# Reading a nanobody interface with a DUF433 protein

The target is a DUF433 domain-containing protein from Nostocales, and the sequence shown may be one domain of it.

Target sequence: MTLKELEQQLLALSPGEKLQAIHLLAQSLGNHWQGIEKTPRVSGGEACIAKTRIPVWVLVEARRLGYSDADLLTSYPTITATDLANAWVYAEAHPDEIELAIERNEVA

Starting nanobody (VHH) sequence: EVQLVESGGGVVQPGGSLRLSCAASGFPIILYALYWYRQAAGIERELIASIEVFDKTDYVDSVKGRFTISRDNSENTMYLQMNSLRAEDTGLYYCTAIRSLFGPPYGRPRPRYWGQGTLVTVSS

Predicted structure:
């Protein structure tokens, strides 16, 4: 199936559906996840909660140590439960990326 | 790079209070056990307080009830609140951190990084 074959269907979507389609495609490319950003010069470009310097891999590793969602929100009061949920969705979709980040930082 | 910087020391009279800070950079303190040590003149550094992941704390008997260790993971900073200070509390105070991922803690911690410390002087 080509993009040309989908064009009419994509352009016929409602504004909300078009935004959802853009988000889905960005997810498939690993560029734009809900509430997660990779910004050059922020934590070495690692995936972070948007508008923060809190890397997703830190949150994953903390959960493995036994921190609950409530514990994490107490530890990082500037993030919301939605931010945390977005981090978990990102981590589930990018397990190799997260494991590599954890491994790179294990020796520190 | 990993760095720990102590601050908040000073001169205080017996019975007084000070709050020490330990600002960490290069690693996320939420994943670490954190420790305060002190060193009086002519004595080796002694462990005085610890805070583990999940904020489990422990203290040596000489400071129990007077000192409180805490951390702020969002500011990546640990604190030591020192109350009812005594002359024997005089010394150089250091913080350190050890990653707690490699199974249950075994034996005493073996810190790898030390800063210059912050000086606490308790004198009349």
């Amino acid at each position: 199936m080509t993009l040309k074959e989908l064009e009419q269907q994509l352009l016929a979507l409602s504004p909300g559906e078009k935004l959802q389609a853009i988000h889905l495609l960005a997810q498939s490319l690993g560029n734009h996840w809900q509430g997660i950003e990779k910004t050059p010069r922020v934590s070495g470009g690692e995936a972070c909660i948007a508008k923060t310097r809190i890397p997703v891999w830190v949150l994953v590793e903390a959960r493995r140590l036994g921190y609950s969602d409530a514990d994490l929100l107490t530890s990082y009061p500037t993030i919301t439960a939605t931010d945390l949920a977005n981090a978990w969705v990102y981590a589930e979709a990018h397990p190799d990326e997260i494991e590599l980040a954890i491994e790179r930082n294990e020796v520190a | 790079e990993v760095q720990l910087v102590e601050s908040g020391g000073g001169v205080v009279q017996p019975g007084g209070s000070l709050r020490l800070s330990c600002a960490a950079s290069g690693f996320p303190i939420i994943l670490y056990a954190l420790y305060w040590y002190r060193q009086a003149a002519g004595i080796e550094r002694e462990l005085i307080a610890s805070i583990e992941v999940f904020d489990k704390t422990d203290y040596v008997d000489s400071v129990k009830g007077r000192f409180t260790i805490s951390r702020d993971n969002s500011e990546n900073t640990m604190y030591l609140q020192m109350n009812s200070l005594r002359a024997e509390d005089t010394g150089l105070y250091y913080c350190t951190a050890i990653r707690s991922l490699f199974g249950p803690p075994y034996g005493r911690p073996r810190p790898r990084y030390w800063g210059q410390g912050t000086l606490v002087t308790v004198s009349s």

The site combines a largely hydrophobic helical surface (target Trp57, Val58, Ala62 and Leu65) with the acidic target Glu61. Beside it lie loops bearing target Tyr67, Ser75 and Tyr76, and the end of the target chain around Asn105 and Ala108.

All structures and outcomes here are computed predictions, and real binding may differ. Each variant edits the reference, meaning the best binder so far, and is compared with it. Numbering is sequential along each chain and follows no antibody scheme.

## 1. I30W and F54L

What happens with I30W in CDR1 and F54L in CDR2?

Result: The modelled interaction gets weaker, so the starting design remains the reference. There, binder Ile30 rests against target Tyr67 and Tyr76, binder Phe54 covers target Leu65, Gly66 and Tyr67, and both make backbone hydrogen bonds to that Tyr67. The variant cannot be placed reliably, and the two edits' effects cannot be separated.

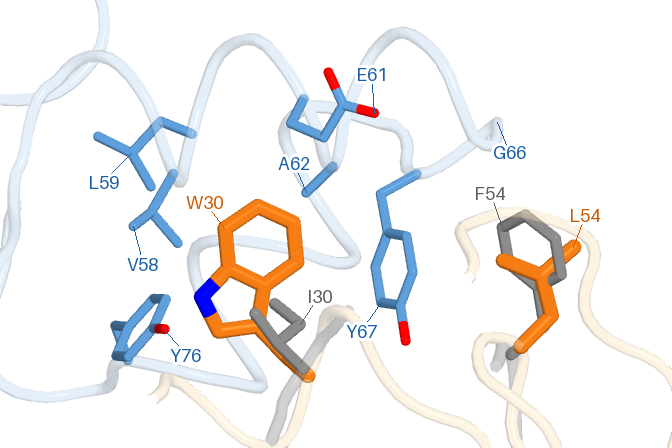
Close-up of I30W and F54L on the earlier pose near target Tyr67 and Tyr76, with old side chains gray, new ones orange and target residues blue. The close-ups each come from a single predicted structure, whose polar contacts are dashed; a bond that most other predictions lack is treated as absent in the text.

## 2. R99P and F102L

How does CDR3 respond to R99P with F102L?

Result: This variant underperforms in silico. Binder Arg99 forms a salt bridge with target Glu61 and a hydrogen bond to the backbone of target Asn105, while binder Phe102 has no lasting contact. Proline removes the charge and constrains the loop, which may be why no dependable pose emerges.

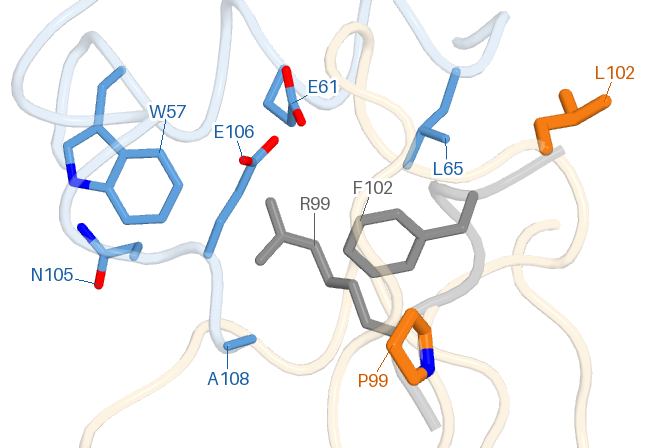
R99P and F102L, with target Glu61, Leu65 and Asn105.

## 3. L31D and F102N

What do two polar replacements, L31D and F102N, do?

Result: They weaken the modelled interaction and leave the binder's position uncertain. In the reference, CDR1 Leu31 nestles among target Trp57, Glu61, Ala62 and Leu65. Aspartate would bring a negative charge into a mostly nonpolar patch beside another acid, a plausible cost.

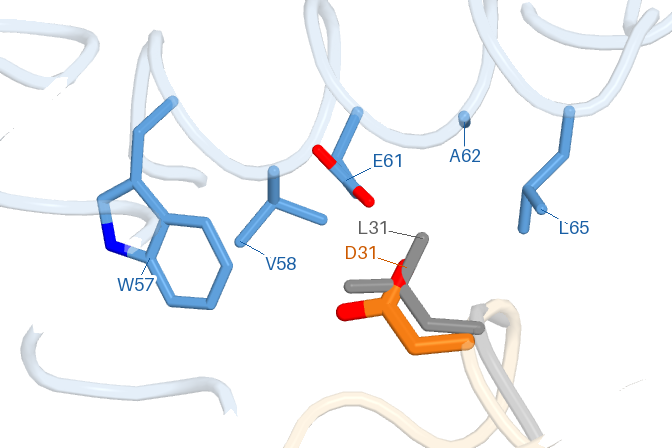
L31D on the earlier pose, with target Trp57, Glu61 and Leu65.

## 4. I30Y and F102S

How does I30Y fare alongside F102S?

Result: In silico, the pair underperforms the reference. Binder Ile30 fits against target Tyr67 and Tyr76, where a larger ring may lack room. Serine replaces a binder residue without a steady partner, but could still alter CDR3. No trustworthy pose is available to settle the matter.

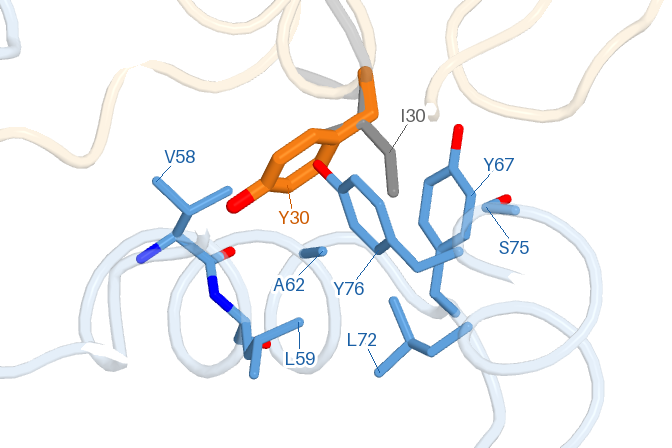
I30Y on the earlier pose, with target Tyr67, Leu72 and Tyr76.

## 5. I30T and Y32P

What follows from editing CDR1 twice, with I30T and Y32P?

Result: A weaker modelled interaction follows, with no clear docking arrangement. Threonine makes binder position 30 more polar where it meets the target tyrosines. Proline cannot supply the hydrogen bond from binder Tyr32 to the backbone of target Ala108, and may bend the loop.

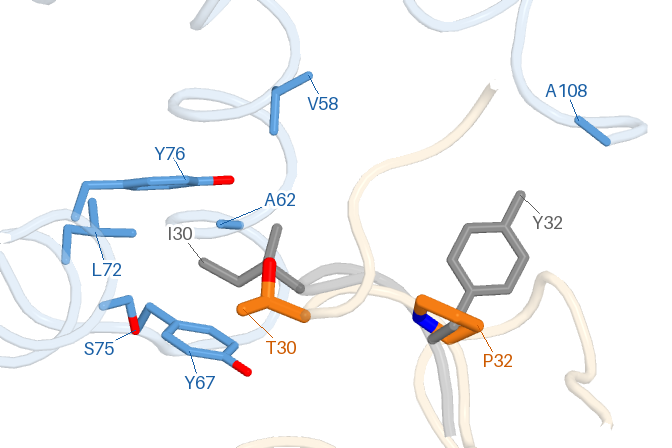
I30T and Y32P on the earlier pose, with target Tyr67, Tyr76 and Ala108.

## 6. I30Y and F54T

What if I30Y is paired with F54T?

Result: The combination underperforms in silico. Binder Ile30 and Phe54 both lean on target Tyr67, so enlarging one and shrinking the other could disturb the fit around that ring. The new contacts are too uncertain to read.

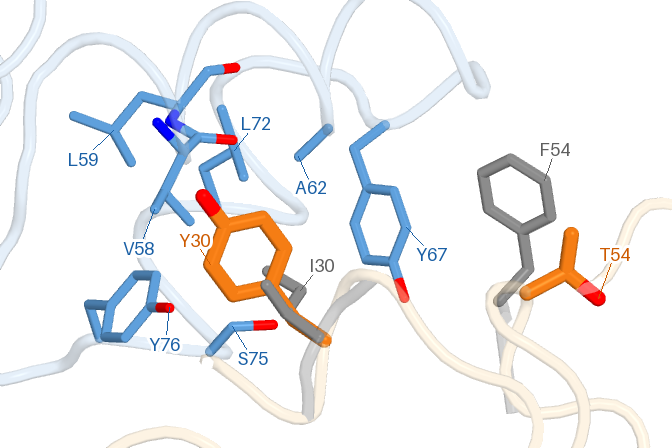
I30Y and F54T on the earlier pose, with target Tyr67 and Tyr76.

## 7. P105R

What does P105R do in CDR3?

Result: The modelled interaction gets much stronger, and this variant becomes the reference. Binder Pro105 has no steady partner, whereas arginine forms salt bridges with target Glu61 and Glu106 and lies against the latter. Pairing with two acids apparently outweighs the nearby positive charge of target Arg64.

Other contacts appear too: binder Tyr32 and Arg99 gain hydrogen bonds to target Asn105, and binder Ser100 settles against target Leu65.

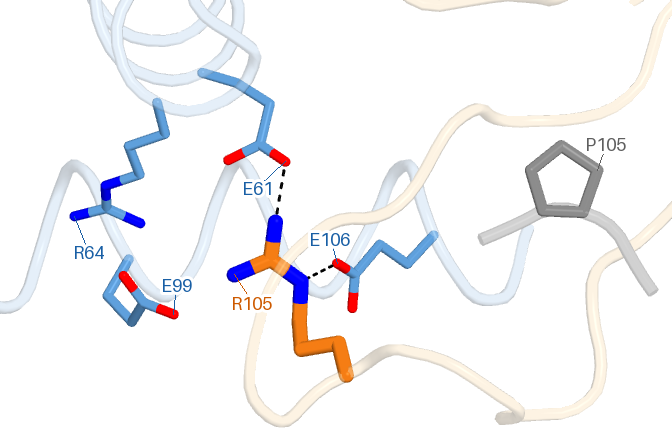
P105R, with the old binder laid onto the new pose beside target Glu61, Arg64 and Glu106.

## 8. I30F

How does I30F behave on its own?

Result: It underperforms by a wide margin in silico, without a reliable pose. Phenylalanine is hydrophobic like isoleucine, so the likely difficulty is size or shape. The space beside target Tyr67 and Tyr76 seems to suit a compact, branched side chain.

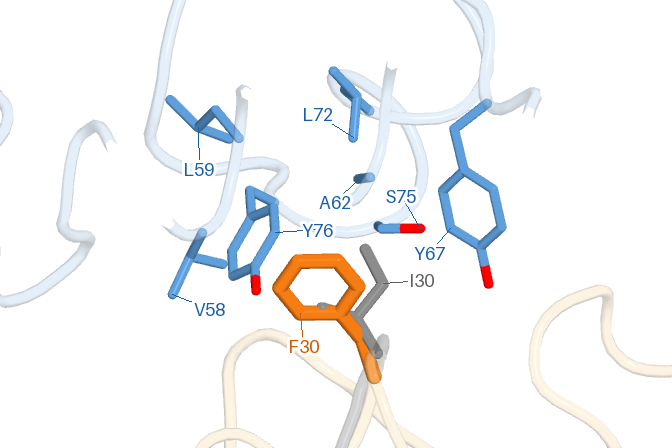
I30F, with target Tyr67, Leu72 and Tyr76.

## 9. L31G

What is the effect of L31G?

Result: The modelled interaction weakens sharply, and the binder has no convincing placement. Glycine removes the side chain that meets target Trp57, Glu61, Ala62 and Leu65. Lost packing and a more flexible CDR1 are both plausible causes.

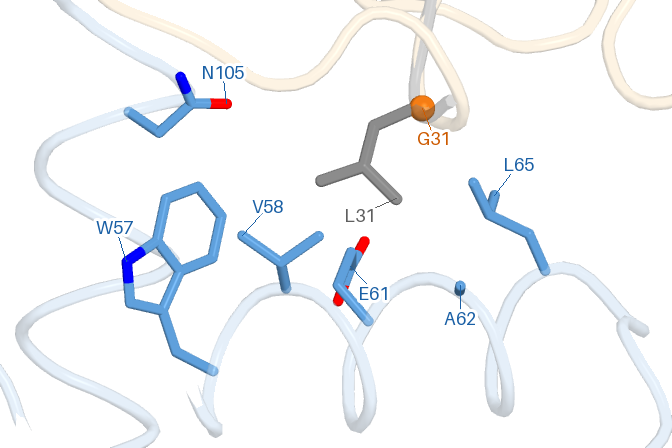
L31G on the earlier pose, with target Trp57, Ala62 and Leu65.

## 10. P28R

What does P28R do in CDR1?

Result: The variant greatly underperforms in silico, and its pose is unresolved. Binder Pro28 sits against target Trp57 and Val58. A long, charged arginine probably suits this nonpolar surface poorly, and it also gives up proline's backbone restraint.

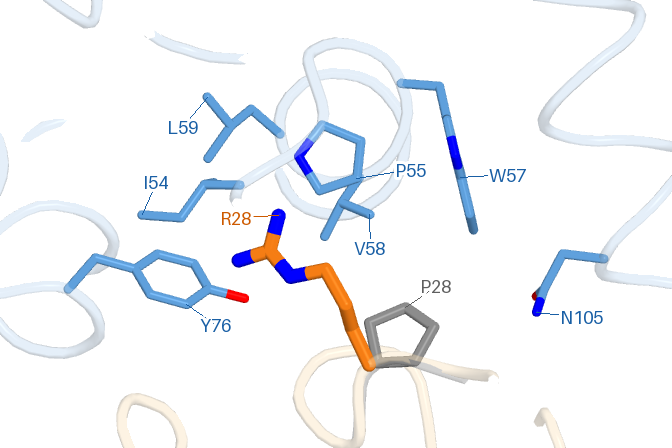
P28R on the earlier pose, with target Trp57 and Val58.

## 11. R99N and Y113L

How do R99N and Y113L act together in CDR3?

Result: They make the modelled interaction much weaker. Binder Arg99 pairs with target Glu61 and hydrogen-bonds to target Asn105, whereas the shorter, neutral asparagine only grazes target Val107. Binder Leu113 loses tyrosine's hydrogen bond to the backbone of target Ala108.

Elsewhere, binder Leu101 shifts from target Glu106 to target Glu61 and Leu65. Binder Arg105 loses its bridge to target Glu61, and binder Tyr32 its bond to target Asn105, suggesting that these polar contacts depend on one another.

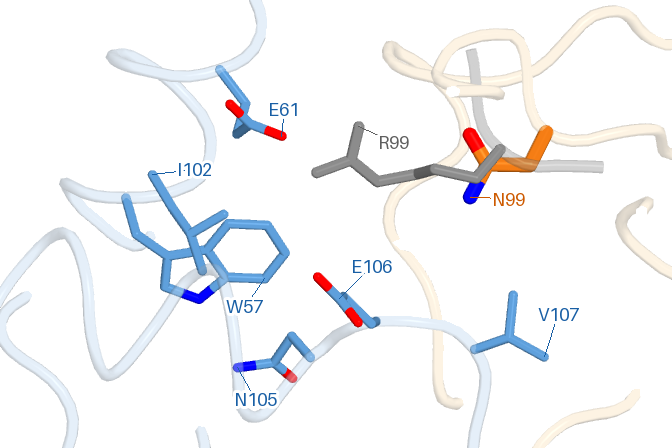
R99N, with target Glu61, Asn105 and Val107.

## 12. P28T and R112L

Where do P28T and R112L leave the design?

Result: It underperforms heavily in silico. Binder Thr28 keeps proline's contact with target Val58 but loses target Trp57, while binder position 112 has no stable contact either way. Hydrogen bonds from binder Tyr32 and Arg99 to target Asn105 disappear, as does binder Leu101's contact with target Glu106. Either edit might shift the loops.

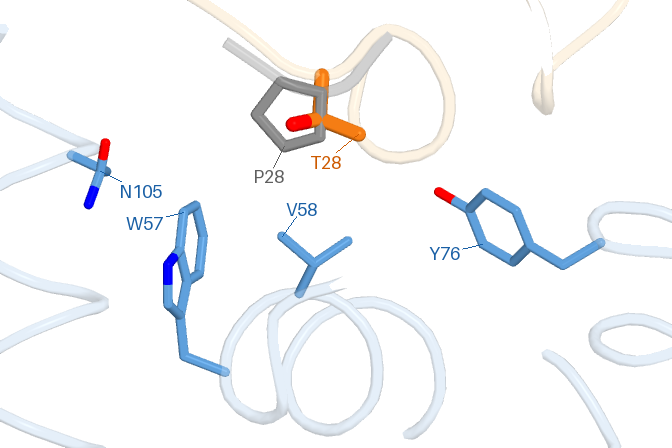
P28T, with target Trp57 and Val58.

## 13. L31D and P111L

What comes of combining L31D with P111L?

Result: The modelled interaction is far weaker, with no credible pose. Aspartate again puts an acid where binder Leu31 meets the target helix near Glu61. Binder Pro111 touches target Glu106 in the reference, so replacing it may add a separate cost in CDR3.

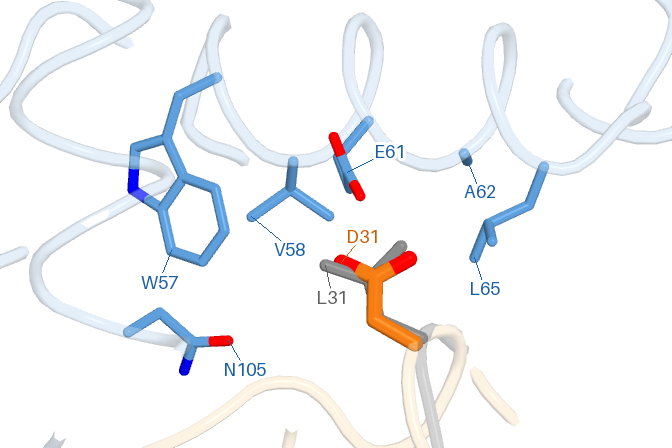
L31D on the earlier pose, with target Trp57, Glu61 and Ala62.

## 14. I30T and Y113N

How does I30T fare with Y113N?

Result: In silico, this variant underperforms markedly and cannot be positioned with confidence. Threonine offers target Tyr67 and Tyr76 less nonpolar surface than isoleucine does. Asparagine may be too short to reach the backbone of target Ala108 as binder Tyr113 does.

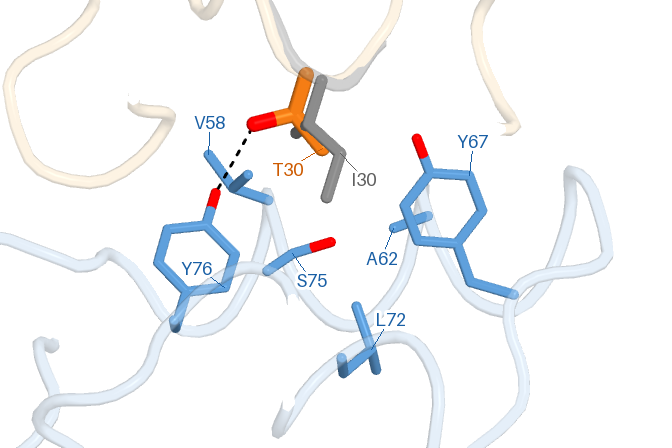
I30T, with target Tyr67 and Tyr76.

## 15. L31I and F54L

What happens with L31I and F54L?

Result: The modelled interaction becomes far stronger, and both edits join P105R in the reference. Binder Ile31 keeps leucine's partners, target Trp57, Glu61, Ala62 and Leu65. Compared with phenylalanine, binder Leu54 trades target Leu65 for Asp71, retains target Gly66 and Tyr67, and makes a backbone hydrogen bond to that tyrosine which the previous reference lacks.

A better fit of shapes is plausible, but neither edit can take sole credit. The presence of F54L here also hints that I30W is the liability in variant 1, although the backgrounds differ.

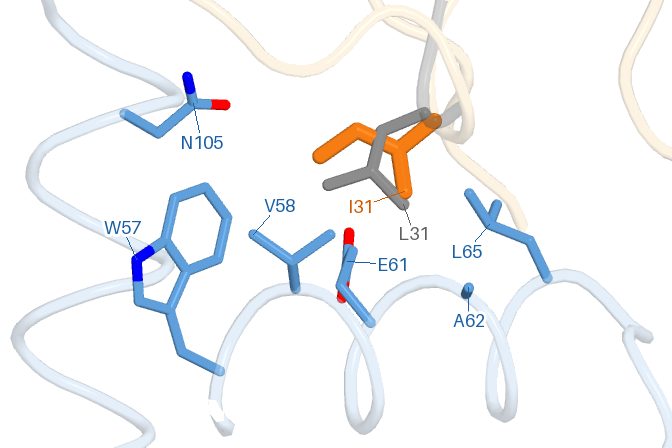
L31I, with target Trp57, Glu61, Ala62 and Leu65.

## 16. P28D and V53R

What do two new charges, P28D and V53R, bring?

Result: The variant strongly underperforms in silico, and its placement is doubtful. In the reference, binder Pro28 lies by target Val58, and CDR2 Val53 rests on target Tyr67. Both edits put charge at small nonpolar contacts, where shedding water is probably costly.

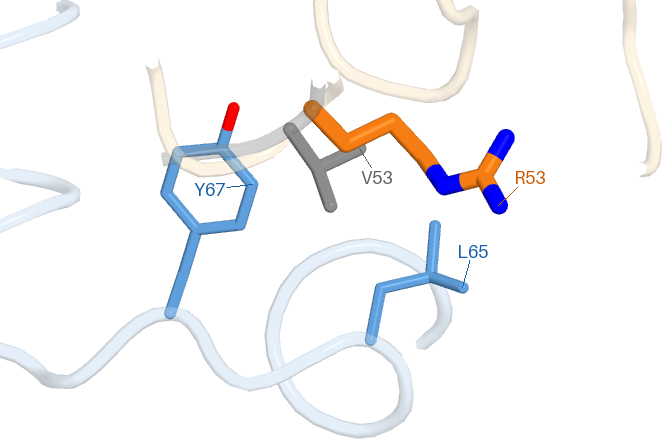
V53R on the earlier pose, with target Leu65 and Tyr67.

## 17. R105H and R108N

How does CDR3 respond to R105H with R108N?

Result: Its edits leave the modelled interaction much weaker. Binder Arg105 bridges to target Glu61 and Glu106, and binder Arg108 also pairs with that Glu106. Neither replacement holds a steady contact, probably because histidine and asparagine lack arginine's reach and dependable positive charge.

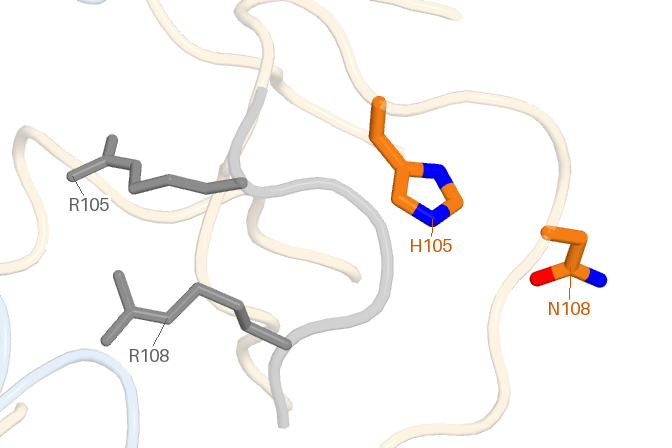
R105H and R108N, with the old binder laid onto the new pose.

## 18. F102P and Y106A

What follows when F102P and Y106A remove two aromatic rings from CDR3?

Result: The variant outperforms the reference in silico and replaces it. Binder Phe102 only brushes target Leu65, whereas proline sits against target Glu61, Arg64 and Leu65. Binder position 106 has no lasting contact before or after, and binder Arg105 stops packing against target Glu106 but keeps the salt bridge. Proline may shape the loop to the helix, though alanine could contribute indirectly.

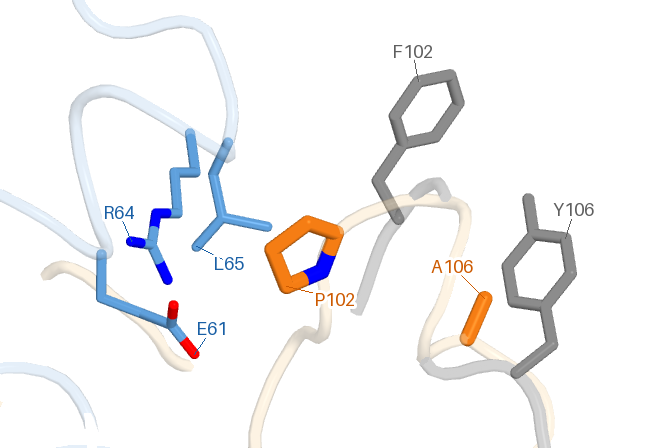
F102P and Y106A, with target Glu61, Arg64 and Leu65.

## 19. R99Y

What is the effect of R99Y?

Result: The modelled interaction gets weaker, so arginine stays. Binder Tyr99 hydrogen-bonds to target Glu61 and lies against both it and target Glu106, while binder Arg105 regains its packing against that Glu106. These contacts apparently fail to make up for arginine's salt bridge with target Glu61 and its hydrogen bond to the backbone of target Asn105.

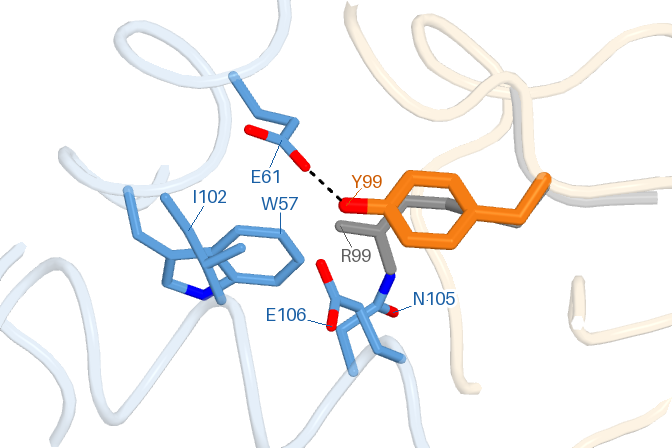
R99Y, with target Glu61, Asn105 and Glu106.

## The final design

Variant 18 is the best overall and far outperforms the start in silico. It carries L31I, F54L, F102P, P105R and Y106A, and its interface is predicted with confidence.

Final sequence: EVQLVESGGGVVQPGGSLRLSCAASGFPIIIYALYWYRQAAGIERELIASIEVLDKTDYVDSVKGRFTISRDNSENTMYLQMNSLRAEDTGLYYCTAIRSLPGPRAGRPRPRYWGQGTLVTVSS

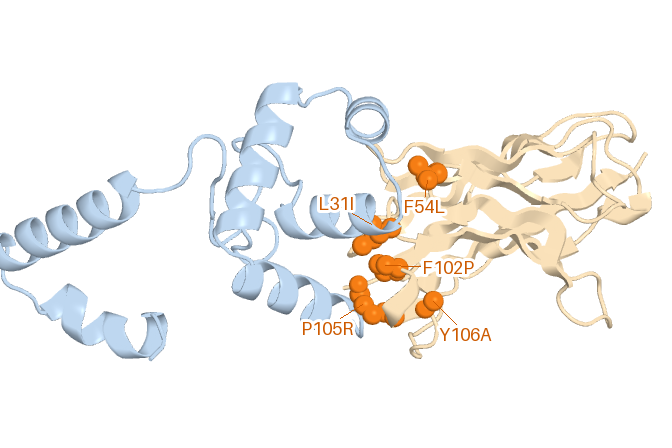
The whole final complex, with the target pale blue, the binder pale orange and side chains that differ from the start as orange spheres.

## What this target wants from a binder

The predictions favor compact nonpolar side chains along the target helix and neighboring tyrosines. Binder Pro28 meets target Val58, binder Ile31 and Pro102 cover the helix around target Leu65, and binder Ile30, Val53 and Leu54 surround target Tyr67.

They also favor long, positive side chains at binder positions 99, 105 and 108, where arginines collectively pair with target Glu61 and Glu106. Hydrogen bonds complete the interface: binder Tyr113 reaches the backbone of target Ala108, and the untested framework residues Arg71, Asn73 and Ser74 engage target Tyr67 or Ser75.

Single edits argue against phenylalanine at binder position 30, glycine at 31, arginine at 28 and tyrosine at 99. With less certainty, because the edits come in pairs, the predictions also disfavor other large rings at 30, polar or charged residues at the nonpolar contacts, and shorter neutral replacements for the three CDR3 arginines that meet the target's acids.